Editing a minibinder against a RimJ/RimL family N-acetyltransferase

The surface covered on this Bacillales protein N-acetyltransferase centred on a helix bearing aromatic and acidic side chains, plus the loop before it. All structures and binding effects described here were computed, not measured.

Target: MVNLVPHSLDFAERIFQLSSDEEVNHHLSFKDDSVEETKWFITHIINEEKEGRAVSRVILDDRLEPIGLTTLMSINHDKRSCHLGSWLGKDYWGKGYNQEAKEQILEIAFEQLGLERVFAGARAENIRSQKAQEKLPYITLNVQDLYPQELETLEKKEKVPCVLHAFFKEDFLKYKAKARISALNK

Starting binder: GMTPEEEERRAREAMREFAELMRFRDENIEEAEEDEEMREIVEEVEERMEELDEIGAEYYNRNDLGR

In silico complex, binder last:
């Protein structure tokens, strides 16, 4: 089972190394060219979290090795929404860690922060990211018709066409309740 | 207006300068507790870091969806 821990400059070298793998880098909206850019991001996102606009967590595997990053960003308390960005180092794909990490960060979003919606977007050209998102049991795909302003904001940031998905609190809590019932029956 | 390439270059330079200034501040923060001249320098460095952070943040928030 993965563990989420607060971000820290101590992770800068490792996070830079993980994000620099060519296959991982392919799916990132912003590609760090040096560890200095990673250090800037870490410092920036920690300050955003202190101000209540973000929650950023380093993903540790069961041996406490950093394997990726998951971040709630653009937290809007009035709308009770935010955006989620997550990634894993290549060696950690296909092992169930993505769902484990998302469950924990979504617990923070829905149960600790009281949000109602968490958006996850992808560039329309990024088929791998879209397919990874489609596998999540609690995701609602293609919500851009319901949230045209959020799509517009996303496309302005990405400067390319995007698709917008969402996690809704009620869907997530129903999934957790079903999963808990299934675990009790084992 | 700046081109997309100029915007990216400006943001990356700001992020890198931020990290360099942060290293300087961290190396000198204890001396600044006892030396008024160094304290004033560290304060100026911190003001510059805030300016650089704004440049990086504007670009990052416009372009980072999955980070």
């Amino acid at each position: 089972m993965v563990n989420l821990v607060p971000h820290s400059l101590d992770f800068a070298e490792r996070i830079f190394q993980l994000s620099s793998d060519e296959e991982v880098n392919h799916h990132l909206s912003f590609k760090d060219d040096s560890v200095e850019e990673t250090k800037w991001f870490i410092t920036h996102i920690i300050n955003e979290e202190k101000e209540g606009r973000a929650v950023s967590r380093v993903i540790l595997d069961d041996r406490l090795e950093p394997i990726g990053l998951t971040t709630l960003m653009s937290i809007n308390h009035d709308k009770r929404s935010c955006h989620l960005g997550s990634w894993l180092g290549k060696d950690y794909w296909g092992k169930g860690y993505n769902q484990e990490a998302k469950e924990q960060i979504l617990e923070i979003a829905f149960e600790q922060l009281g949000l109602e919606r968490v958006f996850a977007g992808a560039r329309a050209e990024n088929i791998r990211s879209q397919k990874a998102q489609e596998k999540l049991p609690y995701i609602t795909l293609n919500v851009q018709d319901l949230y045209p302003q959020e799509l517009e904001t996303l496309e302005k940031k990405e400067k390319v066409p995007c698709v917008l998905h969402a996690f809704f609190k009620e869907d997530f809590l129903k999934y957790k309740a079903k999963a808990r019932i299934s675990a009790l029956n084992k | 207006g700046m081109t997309p390439e100029e915007e990216e270059r400006r943001a990356r330079e700001a992020m890198r300068e931020f990290a360099e200034l942060m290293r300087f501040r961290d190396e000198n923060i204890e001396e600044a507790e006892e030396d008024e001249e160094m304290r004033e320098i560290v304060e100026e460095v911190e003001e510059r870091m805030e300016e650089l952070d704004e440049i990086g943040a504007e670009y990052y928030n416009r372009n980072d969806l999955g980070r």

The 67-residue binder laid two helices against target F30, W40 and F41, formed salt bridges with target D33 and E37, and extended its C-terminal tail toward target L154 and E158. Below, edited residues are the binder's and their partners are the target's. Each mutant was built on the incumbent, the best design so far.

1. Y60Q replaced a helix 2 tyrosine that rested against W40 and F41. Following this edit, predicted binding was essentially unaltered, and the starting design remained the incumbent. Glutamine reached both partners, suggesting that a ring was not essential here.

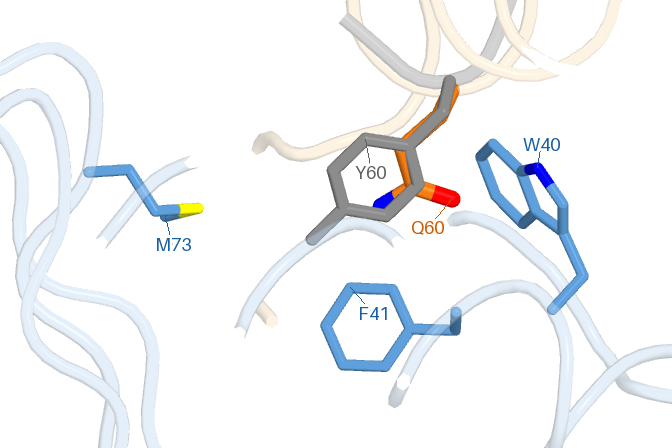
Y60Q beside target W40, F41 and M73, with the old side chain gray, the new one orange and target residues blue. In every panel, a dashed line is a polar contact in that particular model; only those that persist from model to model count as bonds in the text.

2. G56A+D64G+R67F changed two residues with only slight contacts (G56 at W40; D64 at S29, M73 and E158) and an arginine that lay against F30 and F41 while pairing with D32. With these in place, the model appeared to outbind the incumbent, and all three were carried forward. A56 settled against W40, G64 stayed marginal, and F67 occupied a different patch formed by G121, A122, R123, L154 and E158. Binder L65 also gained M73. Added nonpolar burial plausibly outweighed the lost salt bridge, though no edit could be credited alone.

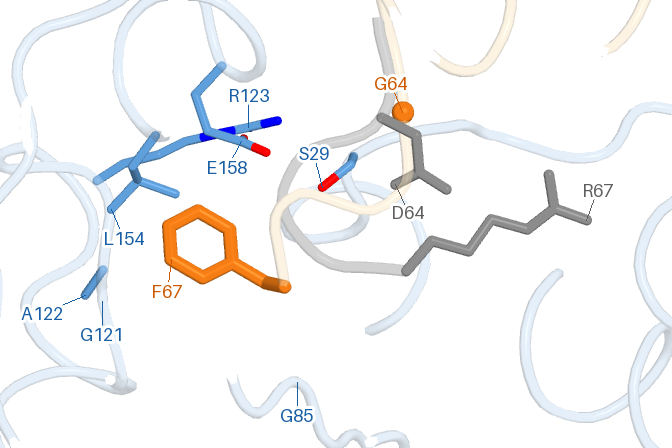
R67F and D64G near target S29, G121, A122, R123, L154 and E158, the old binder overlaid on the new pose.

3. D53F+A57Y+F67E altered an aspartate hydrogen-bonded to W40, an alanine grazing W40 and H44, and the tail phenylalanine. This entry was a predicted regression from the incumbent. F53 met W40, T43 and H44, and Y57 met H44, but E67 left the phenylalanine's patch for a backbone hydrogen bond to S74. The added rings may not have repaid the lost tail burial and W40 bond.

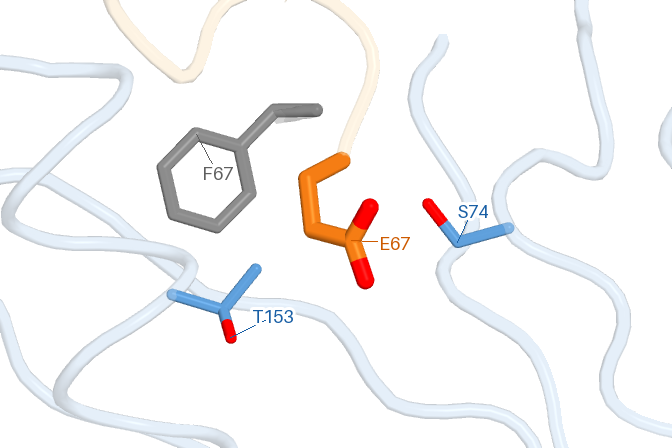
F67E near target S74 and T153, the old binder overlaid on the new pose.

4. G66R replaced a tail glycine whose backbone bonded to S29. In terms of predicted binding, it was neither a gain nor a loss, and it was not kept. R66 formed a salt bridge with E158, while binder F67 traded G121, A122 and R123 for W87. The two effects perhaps cancelled.

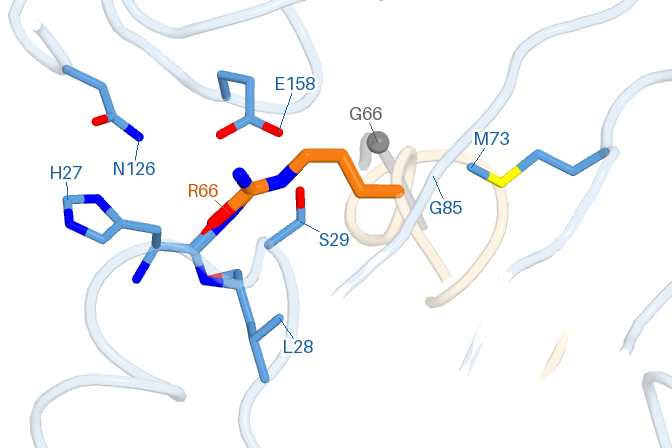
G66R near target S29, M73 and E158.

5. A56V+N63Y+G64L enlarged the alanine on W40 and two residues that only brushed the area around S29, F30 and K157. With these included, the binder was expected to underperform the incumbent. In a shifted pose, V56 kept W40, Y63 met K157 and made a backbone bond to S29, and L64 reached M73. Binder L65 lost M73 and binder F67 lost G121 and A122, so the extra bulk may have displaced useful contacts.

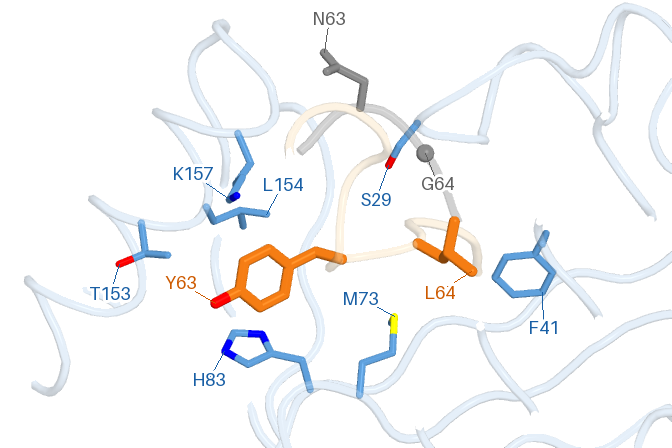
N63Y and G64L near target S29, M73 and K157, the old binder overlaid on the new pose.

6. D53L+Y60F+G64K changed the hydrogen-bond partner of W40, the tyrosine on F30, W40 and F41, and the marginal glycine. Versus the incumbent, this mutant was predicted to be much the weaker binder. L53 lay against W40, T43 and H44 without the bond, F60 lost F30, and K64 met M73 and K157. Binder F67 also lost A122 and R123. Since position 60 had tolerated glutamine, the other two edits were the likelier suspects.

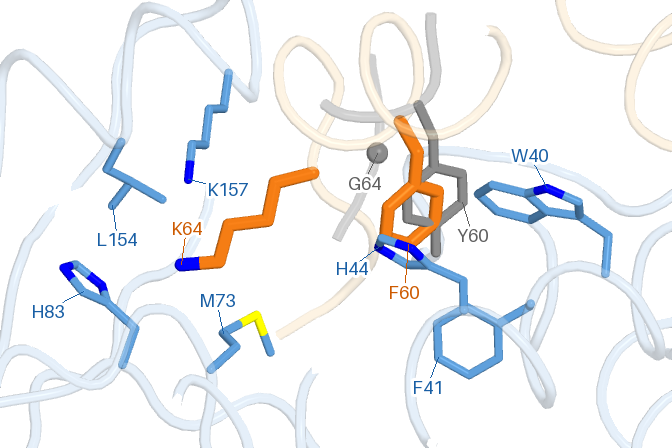
Y60F and G64K near target W40, F41, M73 and K157.

7. N63L replaced the last residue of helix 2, which skimmed S29, F30, K157 and K159. Following the edit, computed binding was about unchanged, and the asparagine stayed. The pose shifted and L63 reached M73 and L154, while binder L65 gave up M73 and binder F67 gave up G121 and A122. One set of nonpolar contacts apparently substituted for another.

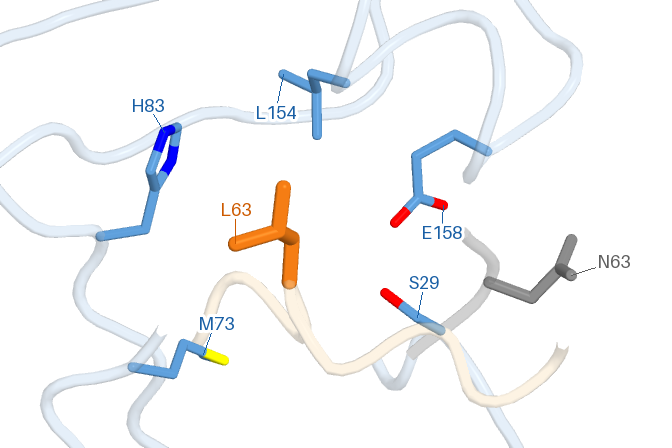
N63L near target M73, L154 and E158, the old binder overlaid on the new pose.

8. R12A+N63P+F67W changed that asparagine, the tail phenylalanine, and a helix 1 arginine that lay along F30, bonded to the K31 backbone and paired with D33 and E37. With these in place, the model fell far short of the incumbent. The pose moved: A12 merely grazed E37, P63 met M73 and G85, and W67 relocated toward W87 and W93. Binder M15 and Y59 both lost F30. Removing the arginine's polar network was a plausible cause, though not an isolated one.

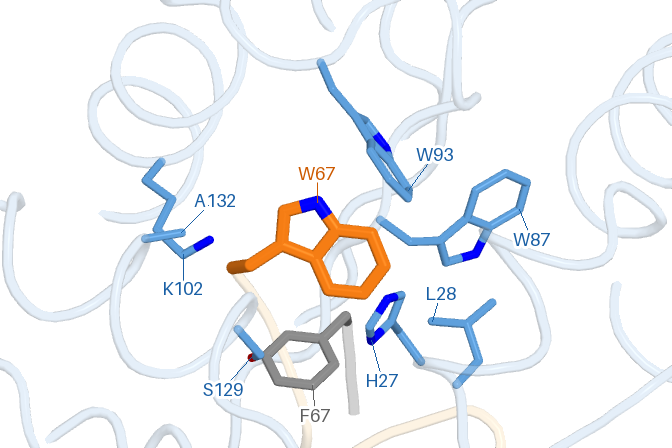
F67W near target W87, W93, K102, S129 and A132, the old binder overlaid on the new pose.

9. F18P+A19V+L65N replaced the residues touching W40 and T43, E36, and M73, respectively. This entry was a large predicted regression. The mutant could not be placed reliably on the target, so no new contacts could be read. Proline may have disrupted helix 1 while also removing a ring from W40.

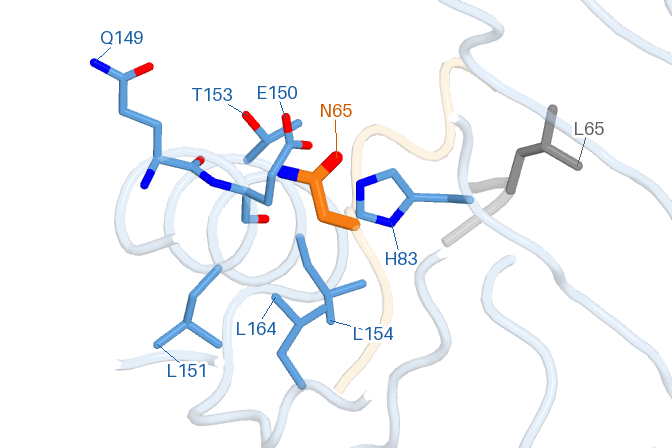
L65N near target H83, T153 and L154, the mutant overlaid on the earlier design's pose.

10. M15Y replaced a helix 1 methionine nestled among F30, E37 and W40. In terms of predicted binding, it was a big step backward from the incumbent. The binder took a different pose, with Y15 against F30, W40, F41 and H44. The flexible methionine probably fitted a space that a rigid, wider ring could not.

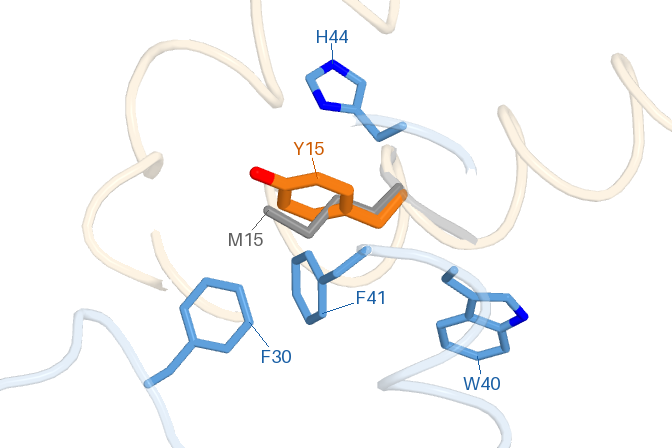
M15Y among target F30, W40, F41 and H44, the old binder overlaid on the new pose.

11. R12A+R62A+F67W changed the arginine paired with D33 and E37, another loosely adjoining K156, K157 and K159, and the tail phenylalanine. With these included, the binder was expected to trail the incumbent badly. A12 lost the salt bridges, A62 touched K157, and W67 moved to S86, W87 and N98. This echoed mutant 8 and cast suspicion on the shared R12A+F67W, without separating the two.

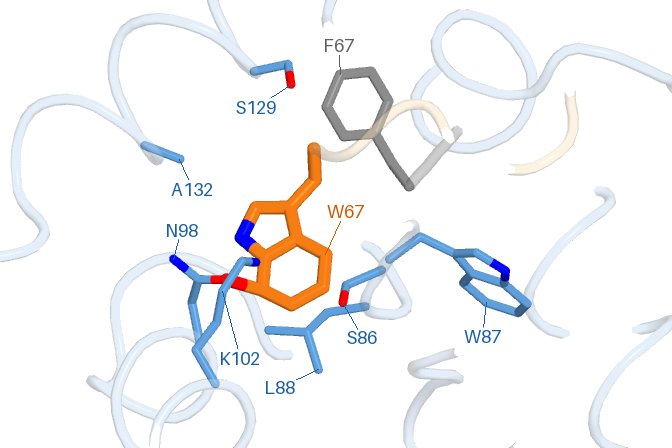
F67W near target S86, W87 and N98, the old binder overlaid on the new pose.

12. R12E+R23T+A56L altered that same salt-bridging arginine, an arginine near the like-charged K39, and the alanine on W40. Versus the incumbent, this mutant was predicted to be the weaker binder. Neither E12 nor T23 held a lasting contact, L56 kept W40, and the shifted pose took binder M15 off F30. Repulsion from D33 and E37 would make sense, although the loss was smaller than in the R12A mutants, which also carried F67W.

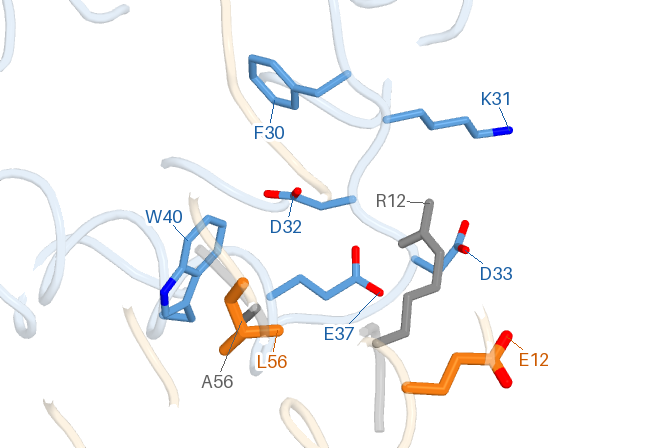
R12E and A56L near target F30, D33, E37 and W40.

13. F18M+D53K+L65I changed the ring on W40 and T43, the aspartate bonded to W40, and the leucine on M73. Following these edits, predicted binding was sharply reduced. No trustworthy bound arrangement emerged, leaving the cause open, though altering two partners of W40 at once may have been too much.

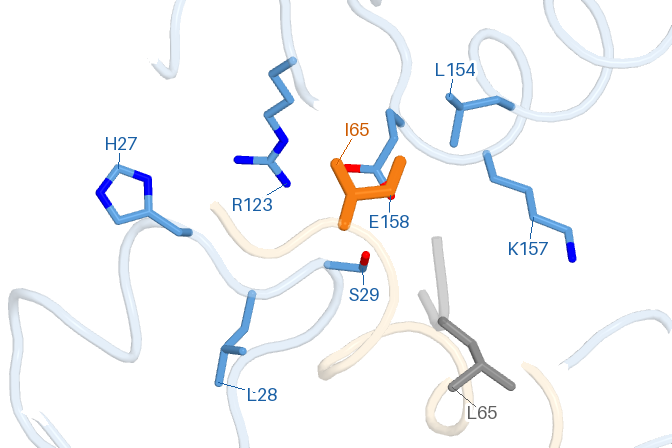
L65I near target S29, R123, L154 and E158, the mutant overlaid on the earlier design's pose.

14. Y59W replaced a helix 2 tyrosine lying against F30. With it in place, the model appeared to outbind the incumbent, and the edit was kept. W59 had the same partner, while binder M22 lost T43 and binder F67 lost R123. The contacts alone did not explain the gain, but the broader indole may have covered F30 better.

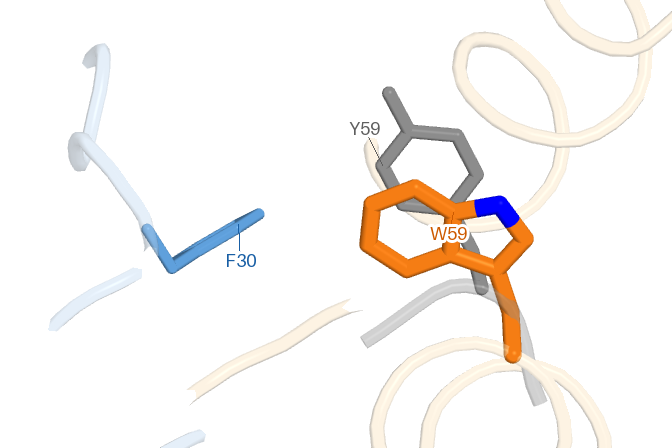
Y59W beside target F30.

15. A19G+M22A+F67R changed the residues touching E36 and L9, plus the phenylalanine, which now sat against A120, G121, A122, L154 and E158. This entry was a large predicted regression from the incumbent. G19 scarcely reached E36, A22 lost L9, and R67 returned to F30, F41 and D32. Reduced burial at both helix 1 and the tail probably contributed, and glycine may have loosened the helix.

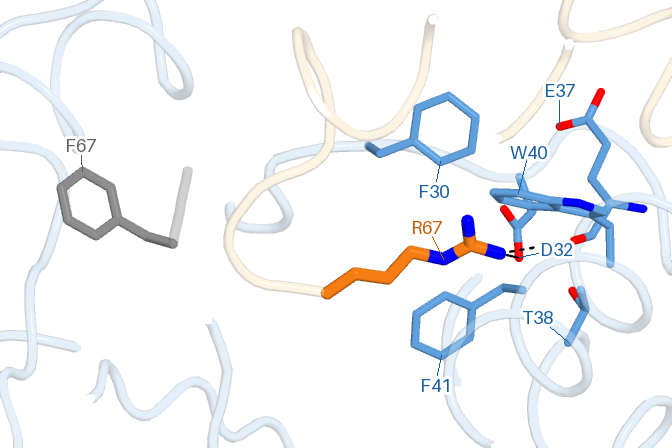
F67R near target F30, D32 and F41, the old binder overlaid on the new pose.

The best design overall was mutant 14, carrying G56A+Y59W+D64G+R67F. It was predicted to bind better than the start, with a confidently modelled interface.

Final binder: GMTPEEEERRAREAMREFAELMRFRDENIEEAEEDEEMREIVEEVEERMEELDEIAAEWYNRNGLGF

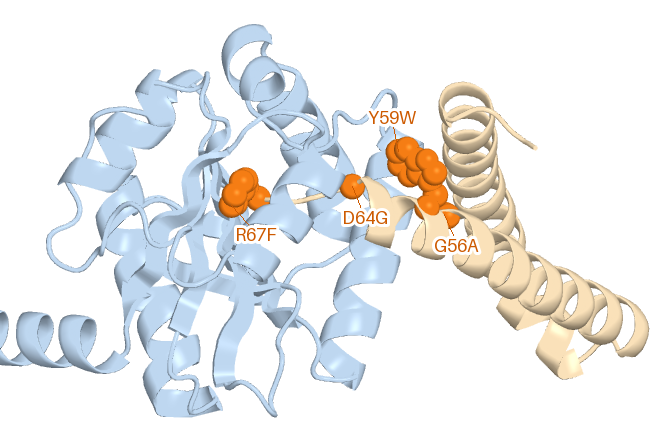
The whole final complex, target pale blue and binder pale orange, with side chains that differ from the start as orange spheres.

The predictions favored close nonpolar coverage of target F30, W40 and F41. Single edits gave the firmest evidence: tryptophan beat tyrosine at binder position 59, methionine far outdid tyrosine at 15, and 60 accepted glutamine. Combined edits suggested keeping binder F18, a small A56 and the hydrogen-bonding D53 around target W40. They also favored binder R12 facing target D33 and E37, with the untested binder R16 likewise pairing with E37. In the tail, the preferred arrangement put binder L65 on target M73 and binder F67 against target A120 to A122 and L154.

The changes to avoid, judging mostly from combined edits, were proline or glycine in helix 1, loss of the arginine at 12 or aspartate at 53, bulk at 56 or 64, and charge or tryptophan at 67. New contacts at 63 or 66 brought no predicted gain when they came at the expense of the tail's existing ones.